# Mutating a nanobody against PTS mannitol transporter subunit IIB

The target was PTS mannitol transporter subunit IIB.

Target sequence: MKIMAVCGSGLGSSFMVEMNIKKVLKKLDINAEVTHADLASATPDQADLFVMTKDLAASSGIPNDKLVILNNIIDINDLEAKLVEYFAKH

Starting nanobody, numbered sequentially along its chain: EVQLVESGGGLVQPGGSLTLSCAASGFYFSVFGMAWYRQAPGKKRELVAGIEPGGDTDYDDSVKGRFTISRDNAKNSVYLQMNSLRAEDTAVYYCARIKVGSSTWEADVWGQGTLVTVSS

Predicted structure:
């Protein structure tokens, strides 16, 4: 399974979200490949799941069933809750 | 420590019923698929039934209509109701945790197994 963190024009934010995804996955004992990209380079075929903010998701062209939408990219508790909700449905 | 502990195996006559239970601990149970596998003497371990985190189920053709897998996320438990048992159902039954994202019921954690013997 491959997960991609997507941020706007700054790569630093996508690195942070990627690292927080890795921390959450380790806590959940889930094996997945995690990477990052900016919005301009993210396409639906690059990952099984994409993690980004609501405004980026609206511009992304990525299907809703492949999206986890964060309220705040630095809030690791929001990320954990959203990932648990996603994995509990699939 | 991640653990899966099976119970409920035993000796039963053909046409009888058993319920197997699997108690899970040490991980976030609700985010993982779970499955029952079995291994008869001299045979490969084979999938019997699987259940996704959301509750969708899959069964081997040989057990459809006779076996029912279920899960109780509040009790961190998986069950296998086995009805209309046949001699060919004799095996060691294993509870398994399924890798997240697996489309093939690939296990990453196994229990120790519980023996089911179907004999006259």
């Amino acid at each position: 399974m491959k997960i991609m963190a997507v941020c706007g024009s700054g790569l630093g934010s996508s690195f942070m979200v990627e690292m927080n995804i890795k921390k959450v996955l380790k806590k959940l004992d889930i094996n997945a490949e995690v990477t990052h990209a900016d919005l301009a380079s993210a396409t639906p075929d690059q990952a099984d799941l994409f993690v980004m903010t609501k405004d980026l998701a609206a511009s992304s062209g990525i299907p809703n069933d492949k999206l986890v939408i964060l309220n705040n990219i630095i809030d690791i508790n929001d990320l954990e809750a959203k990932l648990v909700e996603y994995f509990a449905k699939h | 420590e991640v653990q899966l502990v099976e119970s409920g195996g035993g000796l039963v006559q053909p046409g009888g019923s058993l319920t197997l239970s699997c108690a899970a601990s040490g991980f976030y149970f609700s985010v993982f698929g779970m499955a029952w596998y079995r291994q008869a003497p001299g045979k490969k371990r084979e999938l019997v039934a699987g259940i996704e985190p959301g509750g969708d189920t899959d069964y081997d053709d040989s057990v459809k209509g006779r076996f029912t897998i279920s899960r109780d996320n509040a009790k961190n438990s998986v069950y296998l109701q086995m009805n209309s048992l046949r001699a060919e159902d004799t095996a060691v039954y294993y509870c398994a945790r399924i890798k997240v994202g697996s489309s093939t019921w690939e296990a990453d954690v196994w229990g120790q197994g519980t023996l089911v013997t179907v004999s006259s």

Every structure and every effect on binding described here came from computation, not experiment.

## P53M

The first variant put methionine in place of the binder's P53, a CDR2 residue that rested against target A88 and H90. Predicted affinity was essentially unchanged, and the starting sequence remained the working design. The nanobody adopted a different pose, with M53 against target V84, so the longer side chain may have traded one arrangement for a comparable one.

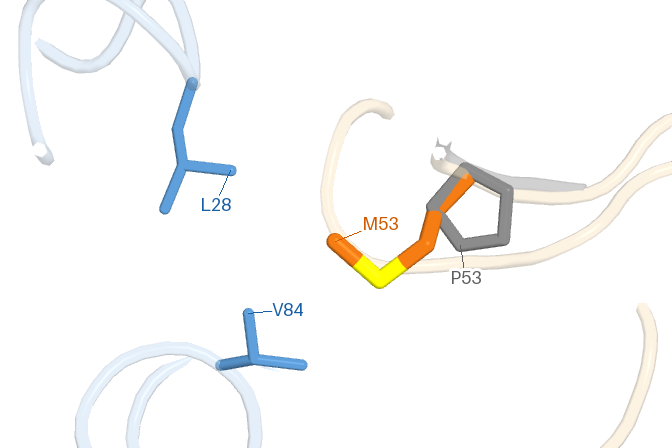
P53M near target L28 and V84, with the old binder laid onto the new pose, the old side chain in gray, the new one in orange and target residues in blue. The close-ups each come from a single predicted structure, whose polar contacts are dashed; only those that persist from model to model count as bonds in the text.

## R97Q

In CDR3, R97 formed a salt bridge with target D29 and was mutated to glutamine. Predicted affinity decreased sharply, and the variant could not be placed reliably on the target. Glutamine can donate hydrogen bonds but is shorter and uncharged, which suggested that the charge pair helped anchor the nanobody.

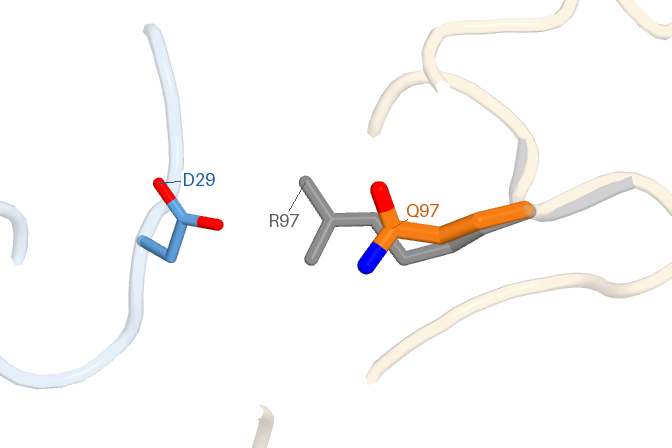
R97Q beside target D29, with the variant laid onto the earlier design's pose.

## F32N

Asparagine replaced F32 of CDR1, whose ring lay against target D29 and I30. The mutation was predicted to weaken binding greatly. No convincing complex emerged, perhaps because a small polar amide could not cover this target loop as the ring had.

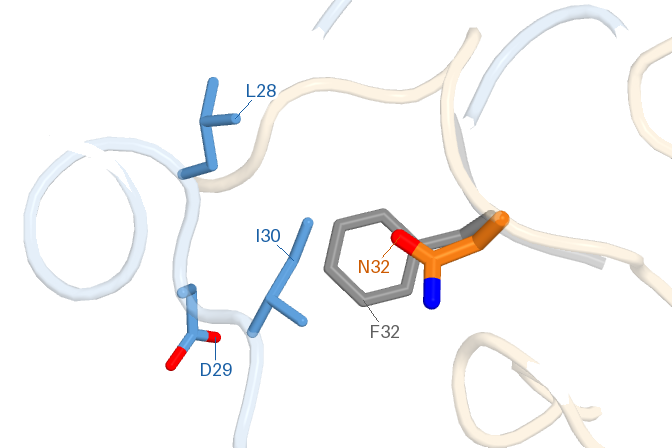
F32N with target L28, D29 and I30.

## V31K

The neighboring binder residue, V31, sat against target V84 and F87 and was changed to lysine. This was expected to reduce affinity severely, and it left the binding mode uncertain. The likely cost was stripping water from a charged amine to bring it into a hydrophobic patch.

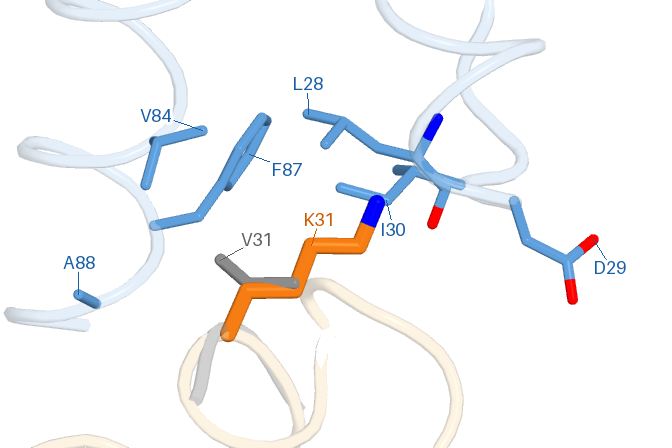
V31K laid onto the earlier design's pose, among target L28, D29, I30, V84, F87 and A88.

## V31I

The same binder valine, with its contacts to target V84 and F87, was next changed to isoleucine. Predicted affinity increased, and this variant became the working design.

I31 kept both contacts and also reached target L28, I30 and A88. One extra carbon apparently filled the hydrophobic patch more completely while preserving valine's branched shape. The gain came despite two losses: binder F32 no longer packed against target I30, and binder G54 gave up its backbone hydrogen bond to the backbone of target A88.

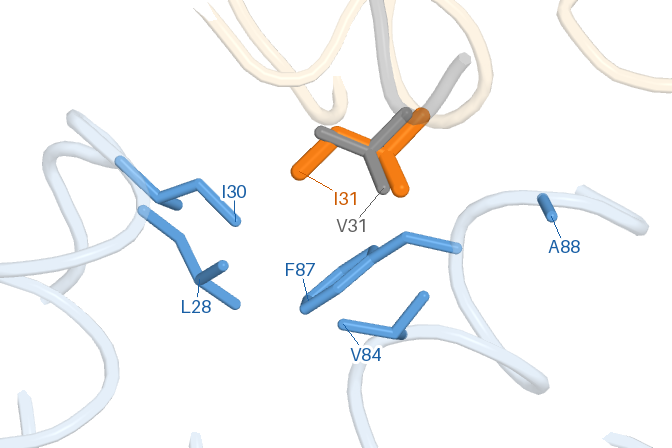
V31I among target L28, I30, V84, F87 and A88.

## S30Y

S30 in CDR1, which only grazed target F87 and A88, was mutated to tyrosine. Predicted affinity stayed about level, and the mutation was not kept. Y30 lay against target V84 and A88, but binder Y28 lost the packing against target V84 and the hydrogen bond to target E80 that it had in the working design. One tyrosine's gain plausibly canceled the other's loss.

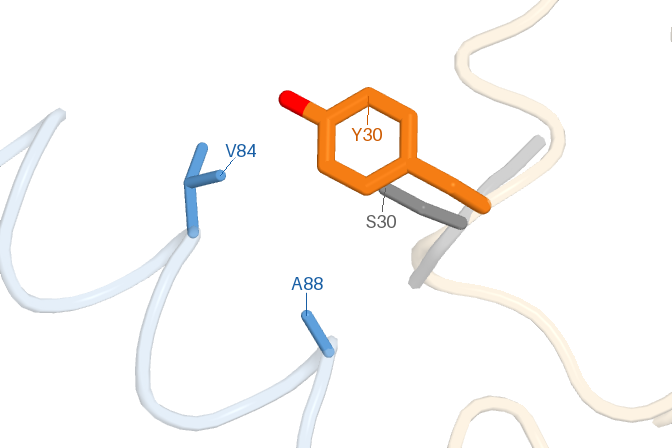
S30Y with target V84 and A88.

## Y28L

Leucine replaced binder Y28, the CDR1 residue that contacted target L28 and V84 and hydrogen-bonded to target E80. The change was predicted to strengthen binding and joined V31I in the working design. Of those contacts, the leucine retained only the one with target V84, so the contacts alone did not explain the gain. A compact aliphatic side chain may simply have fitted more easily against the helix.

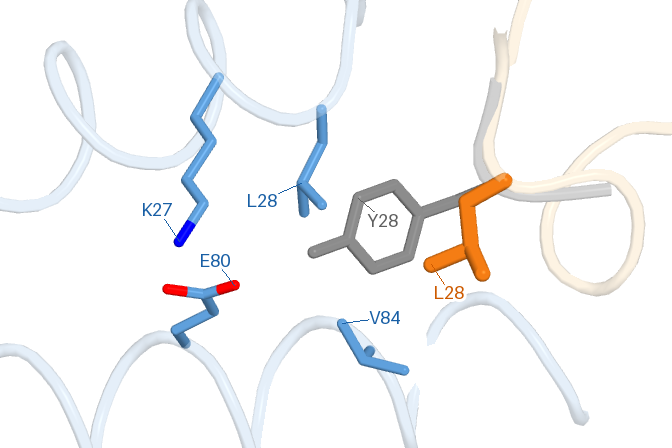
Binder mutation Y28L with target K27, L28, E80 and V84.

## S30T

Binder S30, now in only marginal contact with target A88, was changed to threonine. There was no appreciable change in predicted affinity, so serine stayed. T30 brushed the same alanine just as lightly, and its added methyl group seemed to find little to pack against.

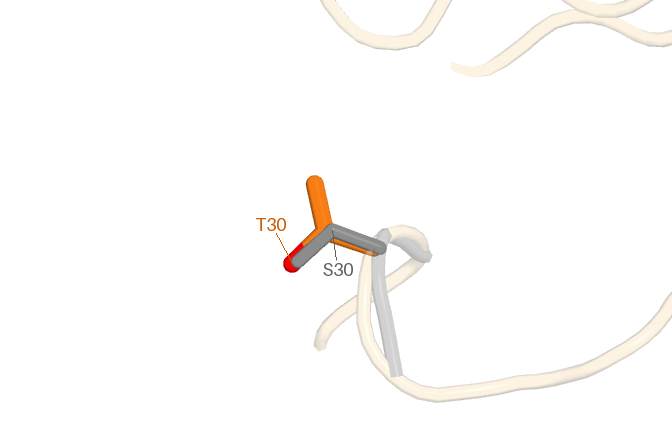
S30T, with no target residue close enough to be drawn.

## F32H

In the working design, binder F32 only skimmed target L28, D29 and I30, and this variant replaced it with histidine. A large decrease in predicted affinity followed, with no dependable pose. Such light contacts hardly accounted for the loss. Since histidine and asparagine are both smaller and more polar than phenylalanine, the hydrophobic ring may have been supporting the binder's own loops or shielding the interface.

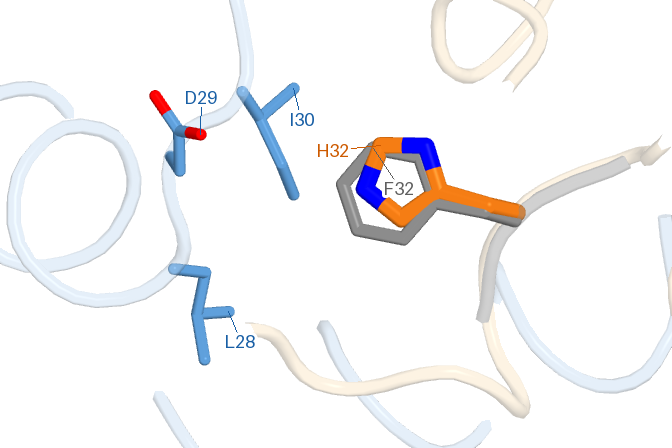
F32H with target L28, D29 and I30.

## S30F, F32Y and R97I

Three binder mutations came together: S30F at the fringe of target A88, F32Y at the light contact with target L28, D29 and I30, and R97I at the salt bridge to target D29. The combination was expected to reduce affinity greatly, and no well-defined complex was found. Isoleucine cannot form the salt bridge, a plausible cause given R97Q, but either new ring could have contributed.

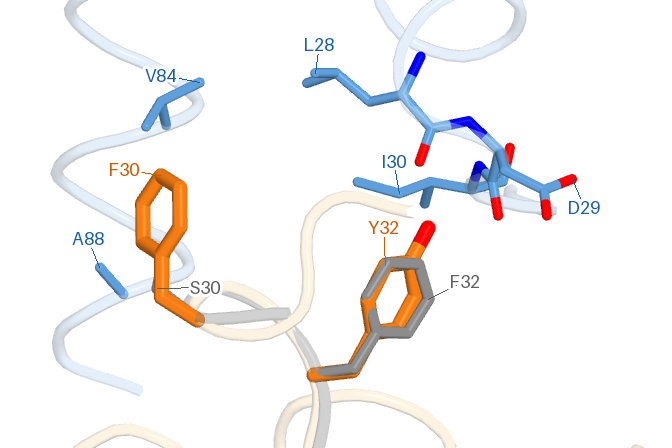
F32Y and S30F laid onto the earlier design's pose, with target L28, D29, I30, V84 and A88.

## E52R

E52 in CDR2 had no consistent contact with the target, and mutation to arginine reversed its charge. This was expected to enhance affinity, and R52 entered the working design.

The arginine made only a glancing contact with target H90, too little to explain the result. Because H90 ended the target chain as modelled, a positive charge may have suited the nearby terminal carboxylate better than a negative one, although no salt bridge was seen.

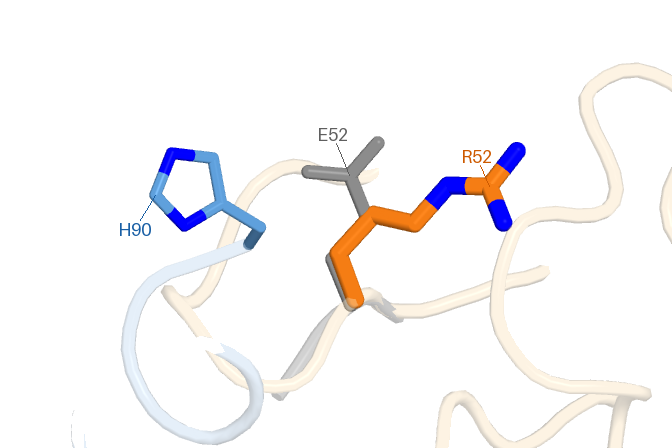
E52R beside target H90.

## L28W, I31W and G54I

This variant enlarged three binder residues. L28W altered the contact with target V84, I31W the packing against target L28, I30, V84, F87 and A88, and G54I a CDR2 glycine that just reached target A88 and K89. Predicted affinity decreased steeply, and the variant was set aside.

Its placement on the target was unresolved. Tryptophan may have overfilled the space that suited isoleucine, or CDR2 may have needed glycine's backbone freedom, but the three effects could not be separated.

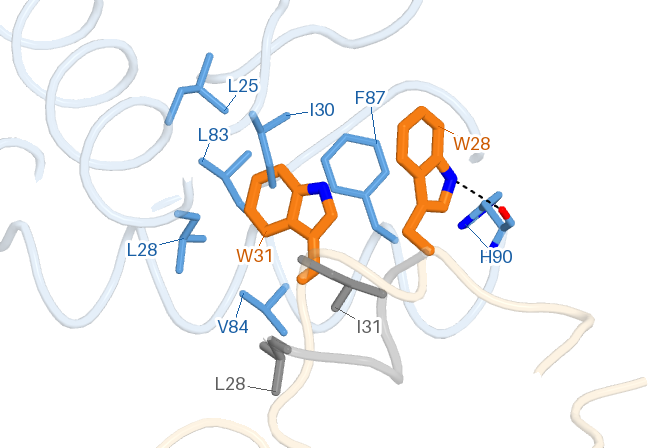
Binder mutations I31W and L28W with target L25, L28, I30, L83, V84, F87 and H90.

## K99E

Glutamate replaced K99, a CDR3 residue with no persistent partner on the target. The reversal left predicted affinity much as it was and was not adopted. E99 found no lasting contact either, consistent with a side chain that remained mostly in solvent in this variant.

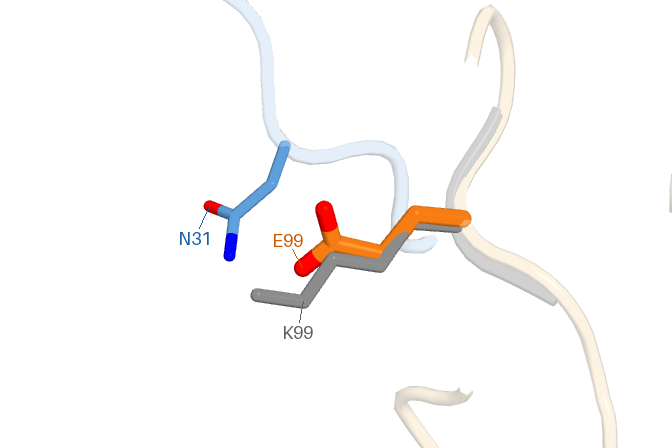
K99E with target N31.

## I31L, R52H and P53L

Here I31L changed the binder residue in the hydrophobic patch around target V84 and F87, R52H the one grazing target H90, and P53L the one against target A88 and H90. Together they were predicted to weaken binding drastically, and no credible pose remained. Leucine branches differently from isoleucine, histidine is mostly neutral, and removing proline frees the backbone. Any of these could have mattered, so the variant did not establish whether leucine alone would be tolerated at binder position 31.

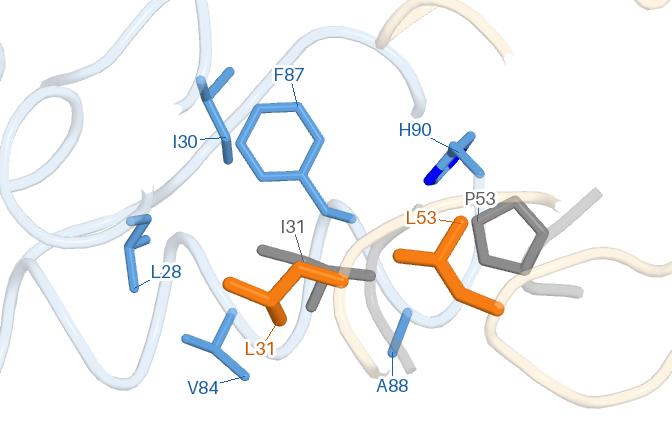
I31L and P53L with target L28, I30, V84, F87, A88 and H90.

## L28R

The binder's L28, which leaned on target V84, was mutated to arginine. Predicted affinity decreased, and leucine was retained. R28 still contacted V84 and even added a salt bridge to target E80, but an exposed charge pair may not repay the cost of desolvating and ordering a long side chain. Both tyrosine and arginine had now reached E80 from this position, and both fared worse than leucine.

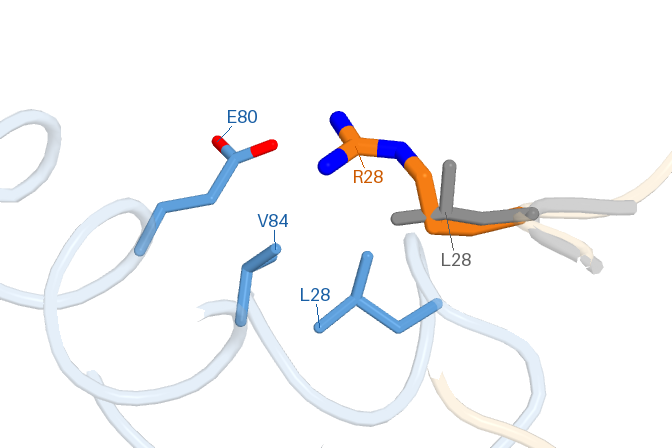
Binder mutation L28R with target L28, E80 and V84.

## P53F

Phenylalanine was tried in place of binder P53, still seated against target A88 and H90. It was expected to reduce affinity markedly, and the proline stayed. With no trustworthy pose, the reason could only be inferred. A rigid, bulky ring may have been harder to accommodate than flexible methionine, which the starting design had tolerated with a change of pose.

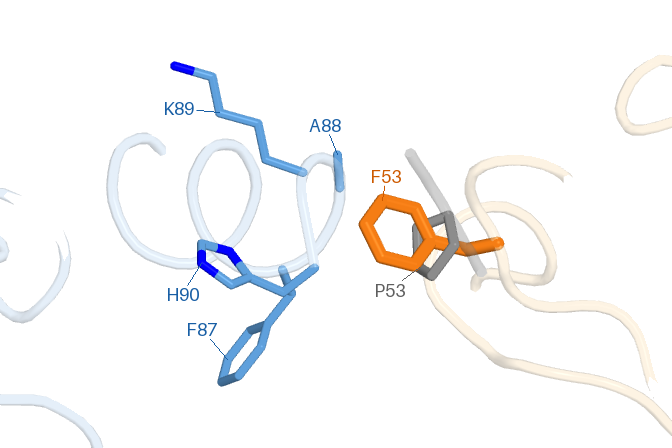
P53F with target F87, A88, K89 and H90.

## S30T, K99E and D108L

This variant combined binder S30T, at the faint contact with target A88, with K99E and D108L, at CDR3 positions that had no regular target contact. Predicted affinity increased, and all three mutations were carried forward.

T30 still only brushed A88, while E99 now hydrogen-bonded to target N31 and L108 lightly touched that same residue. S30T and K99E had each been neutral alone, and D108L was never tried singly. Removing the aspartate might have helped E99 settle toward N31, but the gain could be assigned only to the combination.

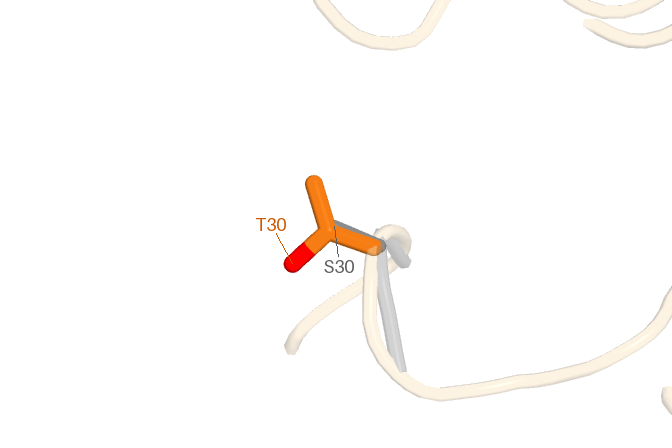
S30T in the triple variant, with no target residue near enough to be drawn.

## The final design and what the target favors

The best design overall carried Y28L, S30T, V31I, E52R, K99E and D108L. Its predicted affinity was far higher than that of the starting nanobody, and its interface was modelled with confidence.

Final sequence: EVQLVESGGGLVQPGGSLTLSCAASGFLFTIFGMAWYRQAPGKKRELVAGIRPGGDTDYDDSVKGRFTISRDNAKNSVYLQMNSLRAEDTAVYYCARIEVGSSTWEALVWGQGTLVTVSS

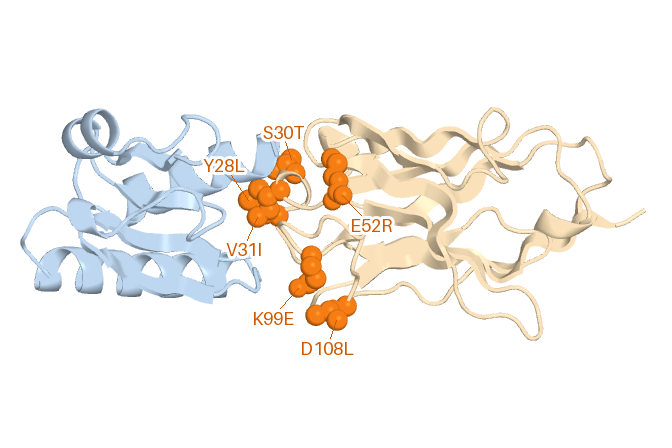
The whole final complex, with the target in pale blue, the binder in pale orange and the side chains that differ from the start as orange spheres.

The predictions favored a closely fitted hydrophobic center. Isoleucine at binder position 31 did best against target L28, I30, V84, F87 and A88. Around it, binder L28 covered target V84, binder P53 met target A88 and H90, and binder V100, which was never mutated, lay against target I30 and F87. Phenylalanine was preferred at binder position 32 despite its slight contacts.

Among polar residues, the predictions favored keeping binder R97 paired with target D29 and having arginine rather than glutamate at binder position 52, near target H90. Binder E99, hydrogen-bonded to target N31, was favored only in company with T30 and L108.

They argued against lysine at binder position 31, smaller polar residues at 32, phenylalanine at 53 and loss of the arginine at 97, and more tentatively against adding several bulky side chains at once. Reaching for target E80 from binder position 28 gave weaker predicted binding than a simple leucine, so the fit of a side chain appeared to matter more than how many contacts it made.